The bacterial transcription termination/antitermination protein NusG poses a problem of mixed chemistry. Its surface at this site sets aromatic and aliphatic side chains among charged ones and exposed loop backbone, so a binder has to cover greasy patches without stranding the polar groups beside them.

Target sequence: MTEKKHEWFTVQTYSGYENKVKANLDQRIASMGMENKIFRVLVPTEERVVVKDGKSRRISHKLFPSYVLVEMIMDEQSWYVVRHTPGVTGFIGAGNHPLPITDSEIDEILVKIGEKEAAPAPKVEIDCEIGDRVRVASGPLAGMEGPVTEISPGKGKVKFSASVFGHDTEIEVDYAELEKL

Starting design, a helical minibinder of 71 residues: RPRLSRERRRELRAAFREGARAGLRAFIRIYLQLVDEDEEAADEAQELFAELMALYQRGPEEFIRELREQQ

This is the structural model for those sequences.
């Protein structure tokens, strides 16, 4: 897009009100003529397969309970329309300054819920081995470190084990974000 | 005189917002990896994120006011 910033924002709702907020906000966008500023209201939902007694069953799961994502041009008018939609408790932000989600983060969400295909992985030559200690040198997870547990050359990604809130968890990052210790 | 105080305030507000932005980005990346693998850790991450963002929303004006009082 070569146009002005359409940004995605995180809007908090009462738990369980996510779909009601979407319906209410969609109606307000139409009735208040806000289609040129508020473009999409998304309740991210993915299907999960649950196996019981050898049978698969598909269930629908909200990815972010209590949150709704809104693609909009932020100004006082668009903020007011969203903020005063019944069920909305506020925008996620710093003070009275709403924080946008980056294009890369919204793309990850859209891929996870099946609305977008993952971009082809760039060909990257990975020169670490399982067991090597690595540290995230850049990006939002910078500073995390641990031993490599899996290498995915076709994806250009590496998994390493790190402690997250007291749990040993495999963390996947792009190899370009890692440095070998 | 007062110019350094205003410029310092703007710098601190910008840093405060950038910290919140970094926290939001980190939460999304971590949460999306946890939600399929460790639901308990994912729930904990979401609770900690909510607490962090509540602190940021009370935010920079109170922090800047405290700094002005330090002389």
């Amino acid at each position: 897009m070569t146009e002005k910033k359409h940004e995605w924002f995180t809007v908090q709702t009462y738990s369980g009100y996510e779909n009601k907020v979407k319906a209410n906000l969609d109606q307000r966008i139409a009735s208040m003529g806000m289609e040129n500023k508020i473009f999409r209201v998304l309740v991210p939902t993915e299907e999960r397969v649950v196996v019981k007694d050898g049978k698969s069953r598909r269930i629908s799961h909200k990815l972010f309970p209590s949150y709704v994502l809104v693609e909009m041009i932020m100004d006082e008018q668009s903020w007011y329309v969203v903020r005063h939609t019944p069920g909305v408790t506020g925008f996620i932000g710093a003070g009275n300054h709403p924080l946008p989600i980056t294009d890369s983060e919204i793309d990850e969400i859209l891929v996870k819920i099946g609305e977008k295909e993952a971009a082809p992985a760039p060909k990257v030559e990975i020169d670490c081995e399982i067991g090597d200690r690595v540290r995230v040198a850049s990006g939002p997870l910078a500073g995390m470190e641990g031993p490599v547990t899996e290498i995915s050359p076709g994806k250009g990604k590496v998994k390493f084990s790190a402690s997250v809130f007291g749990h040993d968890t495999e963390i996947e990052v792009d190899y370009a974000e890692l440095e070998k210790l | 005189r007062p110019r350094l105080s205003r410029e310092r305030r703007r710098e601190l507000r910008a840093a405060f917002r950038e910290g919140a932005r970094a926290g939001l980005r980190a939460f999304i990346r971590i949460y999306l990896q946890l939600v399929d693998e460790d639901e308990e850790a994912a729930d904990e991450a979401q609770e900690l994120f909510a607490e962090l963002m509540a602190l940021y929303q009370r935010g920079p004006e109170e922090f800047i006011r405290e700094l002005r009082e330090q002389q």

All structures and outcomes here come from computer models of the two proteins together, not from measurement. Mutations are always in the binder, and each trial is compared with the running best.

## Trial 1: Phe16Leu/Asp38Glu

Phe16 in helix 1 rests on target Ala94, while the loop residue Asp38 grazes target His167. What follows from a smaller hydrophobe and a longer acid?

Prediction: The pair strongly destabilizes the modelled complex and is dropped. No reliable binding arrangement emerges. Losing the ring may matter, but the two mutations cannot be separated.

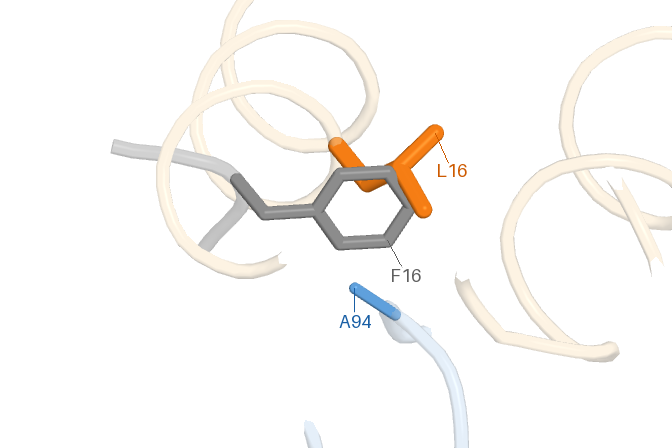
Phe16Leu beside target Ala94, with the old side chain gray, the new one orange and the target's residues blue. Here and below, any dashes link polar atoms that lie close in one sampled model; the discussion ignores those that don't recur across predictions.

## Trial 2: Ala41His/Pro60Ser

Ala41 in helix 3 brushes target Phe165, and Pro60 in helix 4 has no lasting target contact. How does the binder take histidine and serine here?

Prediction: It is far less likely to bind, by the model, and the starting design stays. The variant cannot be placed with confidence. Histidine might crowd the interface, or serine might loosen a backbone that proline restrains.

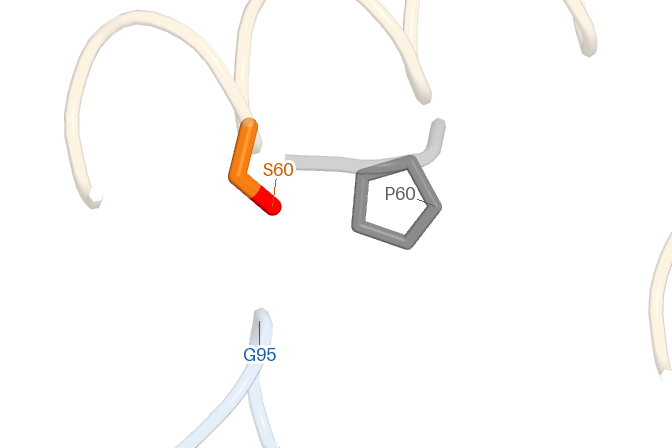
Pro60Ser near target Gly95, with the variant laid onto the earlier design's pose.

## Trial 3: Gln57Asn

Gln57 in helix 3 hydrogen-bonds to the backbone of target Phe91. What if its side chain is one carbon shorter?

Prediction: The mutation is expected to be damaging and is not kept. Asn57 instead touches target Gly93 and bonds to its backbone, while binder Met53 loses contact with that glycine. In this setting, the exchange apparently costs more than it returns.

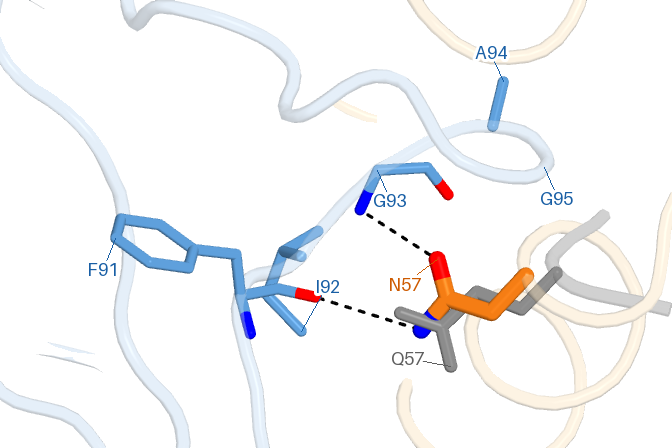
Gln57Asn beside the target stretch from Phe91 to Gly95.

## Trial 4: Tyr31Gln

Tyr31 in helix 2 hydrogen-bonds to the backbone of target Leu63 and lies against target Phe64. What happens when an amide replaces the phenol?

Prediction: Glutamine is predicted to stabilize the complex and enters the running best. It keeps both interactions, although binder Met53 loses target Gly93. The ring is evidently dispensable, but the contacts do not explain the gain.

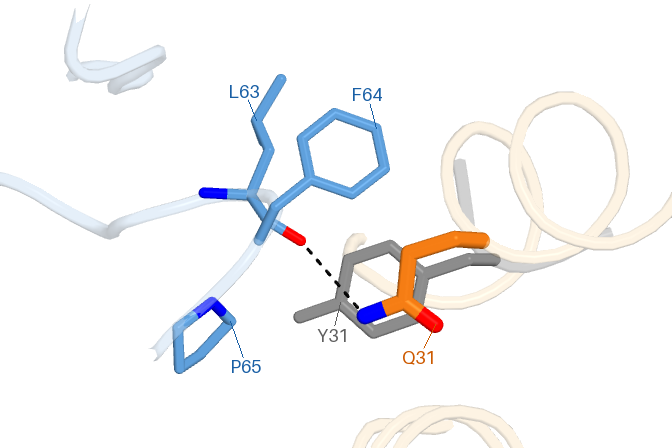
Tyr31Gln with target Leu63, Phe64 and Pro65.

## Trial 5: Arg25Glu/Glu40Leu/Ala50Leu

Arg25 in helix 2 forms a salt bridge with target Glu105 and touches target Pro140. In helix 3, Glu40 meets target His167 and Ala50 grazes target Tyr67. What do a charge reversal and two leucines bring?

Prediction: Binding becomes much less likely in the model, which finds no dependable pose, and all three are discarded. Repulsion between Glu25 and target Glu105 is plausible, though the leucines may contribute.

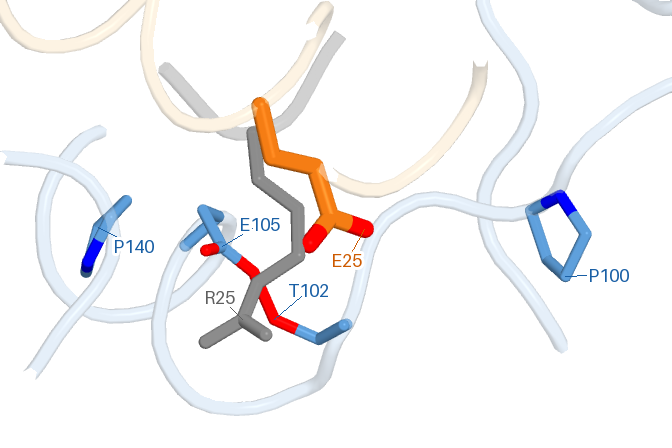
Arg25Glu near target Glu105 and Pro140, with the variant laid onto the earlier design's pose.

## Trial 6: Arg17Ala

Arg17 in helix 1 makes only glancing contact with target Ala94 and His97. What does trimming it to a methyl group do?

Prediction: Alanine destabilizes the computed complex, so arginine stays. Ala17 still brushes target Ala94 but no longer reaches His97. So faint a contact offers only a weak explanation.

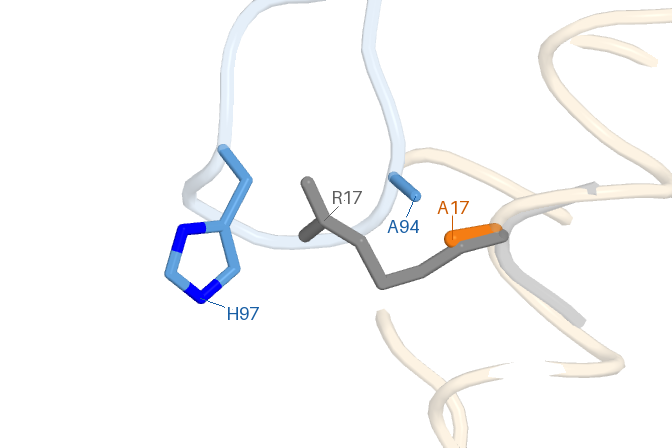
Arg17Ala with target Ala94 and His97.

## Trial 7: Arg29Lys/Leu32Phe/Glu37His

In helix 2, Arg29 forms salt bridges with target Glu108 and Glu177 and leans on target Pro140 and Leu141. Leu32 sits against target Phe64, Glu108, Ile109 and Lys112, and Glu37 lies near the like-charged target Glu170. How does replacing all three play out?

Prediction: The combination is predicted to be damaging and is set aside. Lys29 keeps the packing but loses both salt bridges, Phe32 has the same neighbours as leucine, and His37 makes no lasting contact. The lost bridges may outweigh any relief from repulsion.

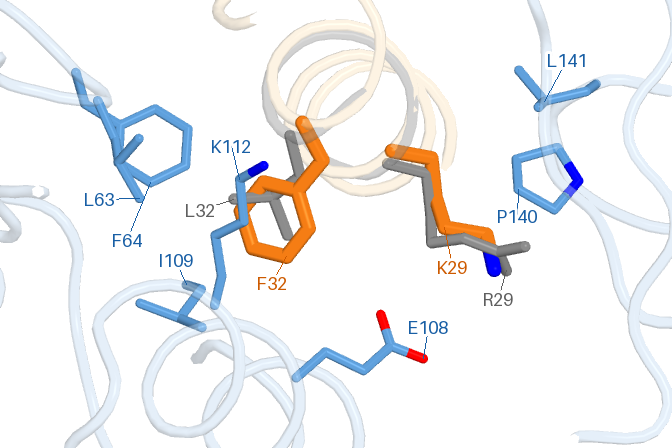
Leu32Phe and Arg29Lys among target Phe64, Glu108, Ile109, Lys112, Pro140 and Leu141.

## Trial 8: Arg21Gln/Ala50Glu

Arg21 in helix 2 skims target Leu99 and Pro100, and Ala50 in helix 3 just reaches target Tyr67. What comes of an amide and an acid here?

Prediction: This variant is more likely to bind, by the model, and becomes the running best. Gln21 hydrogen-bonds to the backbone of target Pro100. Glu50 lies against target Tyr67 and hydrogen-bonds to it, while binder Phe49 loses that ring. Two marginal contacts become specific polar ones, and either or both could account for the gain.

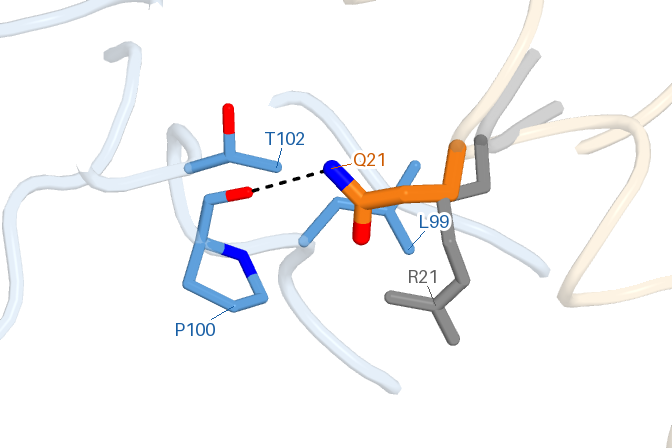
Arg21Gln with target Leu99, Pro100 and Thr102.

## Trial 9: Phe16Asp/Arg29Asn/Val35Glu

Phe16 covers target Ala94, and Arg29 pairs with target Glu108 and Glu177. Val35 in helix 2 nestles against target His61 and Leu63, its backbone bonded to target Arg48. How do two acids and a short amide fare?

Prediction: They are expected to be severely damaging, and none is kept. With no trustworthy pose the cause is uncertain, but the set puts charges at two nonpolar contacts and removes the partner of two target glutamates.

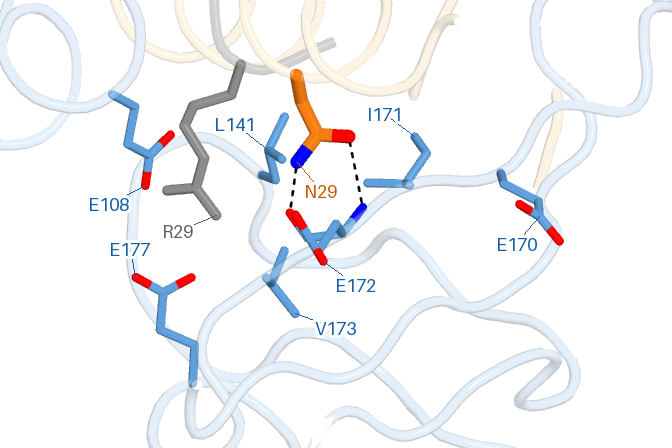
Arg29Asn with target Glu108, Leu141, Glu172 and Glu177.

## Trial 10: Glu7Ala/Arg17Ala/Gln57Asn

Glu7 in helix 1 has no regular target partner, Arg17 now hydrogen-bonds to target His97, and Gln57 bonds to the backbone of target Phe91. What happens when all three are shortened?

Prediction: The set is predicted to be advantageous and is carried forward. The binder shifts, and Asn57 bonds to the backbone of target Gly93 and Gly95 while touching Ala94. Neither new alanine holds a target contact. Binder Phe49 gains target Tyr67 and Ile92, binder Phe16 leaves target Ala94, and binder Arg25 leaves target Thr102 and Pro140.

Arg17Ala and Gln57Asn each fare worse alone in earlier designs, so their value probably depends on the other mutations and the shifted pose.

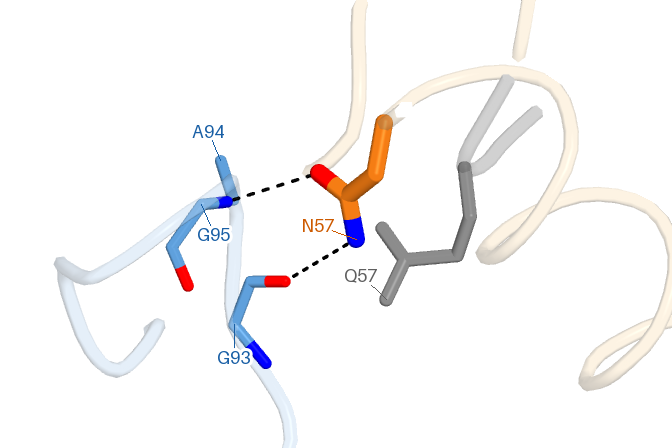
Gln57Asn with target Gly93, Ala94 and Gly95, the old binder laid onto the new pose.

## Trial 11: Ala14Glu/Leu32Phe

Ala14 in helix 1 makes no persistent contact. Leu32 fits against target Glu108, Ile109 and Lys112, and its backbone hydrogen-bonds to that lysine. What is the effect of adding an acid and a ring?

Prediction: The modelled complex is greatly destabilized, and the running best stands. Phe32 keeps those neighbours but loses the hydrogen bond as the binder moves, while binder Arg25 gains a salt bridge to target Glu105. The ring may fit less well, although Glu14, which finds no partner, could share the blame.

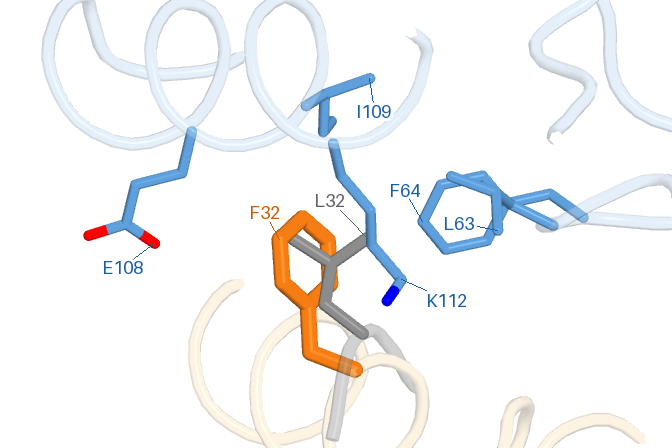
Leu32Phe with target Leu63, Phe64, Glu108, Ile109 and Lys112.

## Trial 12: Ala17Arg/Gln46His

Ala17 has no steady partner, while Gln46 in helix 3 bonds to the backbone of target Pro65 and touches target Tyr67. What if arginine returns alongside a histidine?

Prediction: By the model, this pair is far less likely to bind, so it is dropped. Arg17 reaches target His97, and His46 keeps glutamine's contacts while also pressing on target Pro65. The pose shifts, adding helix 2 packing on target Phe64 and Leu141, but binder Glu50 loses target Tyr67 and binder Asn57 loses target Ala94. Those helix 3 losses may outweigh the additions.

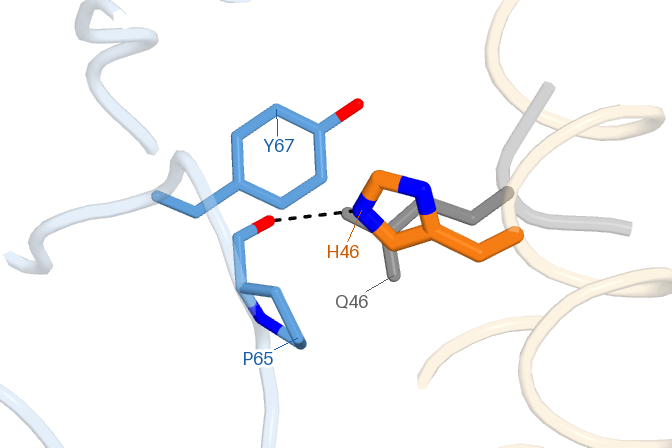
Gln46His with target Pro65 and Tyr67, the old binder laid onto the new pose.

## Trial 13: Ala17Phe

Ala17 still holds no target contact. What does an aromatic ring do here, with nothing else changed?

Prediction: Phenylalanine is computed to be highly damaging, and alanine stays. The ring meets target His97 and Leu99, but the binder moves. Its Leu32 loses the bond to target Lys112, its Phe49 leaves target Tyr67, and its Asn57 leaves target Ala94. In this design, bulk at position 17 seems to buy local contact at the expense of the wider fit.

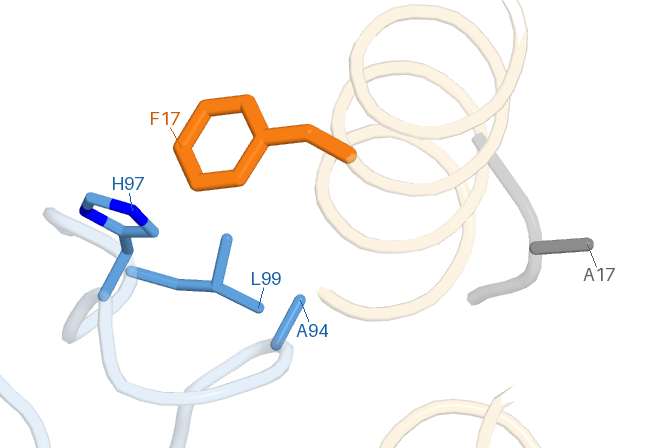
Ala17Phe with target Ala94, His97 and Leu99, the old binder laid onto the new pose.

## Trial 14: Ala14Asp/Arg25Tyr/Asn57Phe

Ala14 lacks a target partner, Arg25 lies against target Glu105, and Asn57 bonds to the backbone of target Gly93 and Gly95. How are an acid and two rings received?

Prediction: They are expected to destabilize the complex sharply and are discarded. No convincing pose is found. Phenylalanine cannot make asparagine's side-chain hydrogen bonds, which is one possible cause.

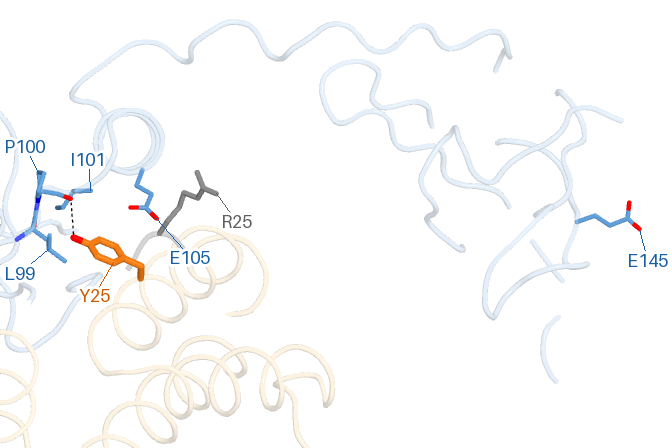
Arg25Tyr with target Leu99, Pro100, Ile101, Glu105 and Glu145.

## Trial 15: Arg10Glu/Arg25Asp/Asn57Glu

Arg10 in helix 1 has no consistent contact, Arg25 touches target Glu105, and Asn57 holds the target loop from Gly93 to Gly95. What if all three become acidic?

Prediction: Modelled binding is far less likely, and the running best is unchanged. In a shifted pose, Glu10 has no partner, Asp25 faces the like charge of target Glu105, and Glu57 touches target Ala94 without either backbone bond. Binder Leu32 also loses its bond to target Lys112. Repulsion and lost hydrogen bonds probably both contribute.

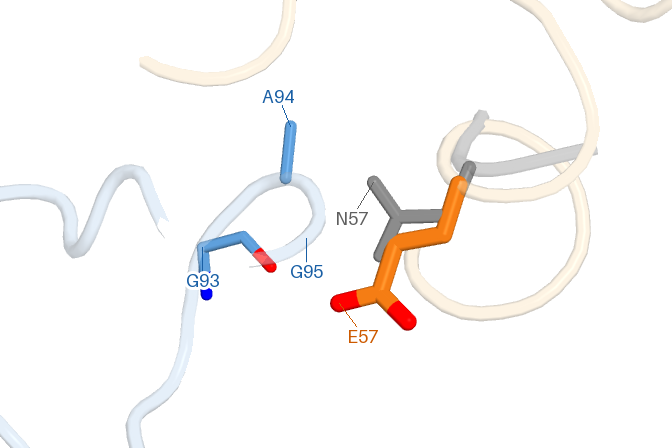
Asn57Glu with target Gly93, Ala94 and Gly95, the old binder laid onto the new pose.

## What this target wants

The best design comes from trial 10 and carries Glu7Ala/Arg17Ala/Arg21Gln/Tyr31Gln/Ala50Glu/Gln57Asn. It has a confidently modelled interface and is predicted to be far more likely to bind than the starting design.

Final sequence: RPRLSRARRRELRAAFAEGAQAGLRAFIRIQLQLVDEDEEAADEAQELFEELMALYNRGPEEFIRELREQQ

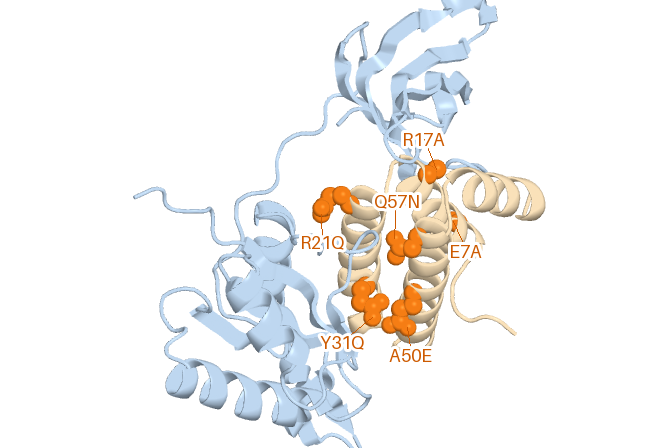
The whole final complex, with the target pale blue, the binder pale orange and side chains that differ from the start as orange spheres.

The predictions favor an interface carried by helices 2 and 3, with a hydrophobic centre. Binder Leu24, Phe27, Ile28, Leu32, Val35 and Phe49 together cover target Leu63, Phe64, Tyr67, Ile92, Leu99, Ile101 and Ile109.

Around it, they favor neutral amides that bond to target backbone: Gln21 to Pro100, Gln31 to Leu63, Gln46 to Pro65 and, in the final pose, Asn57 to Gly93 and Gly95. Binder acids suit places with a partner, as Glu50 has in target Tyr67, Asp36 in target Lys112 and Glu39 in target Arg48.

Once the binder sits in this pose, the predictions favor keeping position 17 small. More tentatively, since these mutations come in groups, they argue against an acid at 25 facing target Glu105, phenylalanine at 32, histidine at 46, and a ring or acid at 57 that gives up the hydrogen bonds to the target's loop.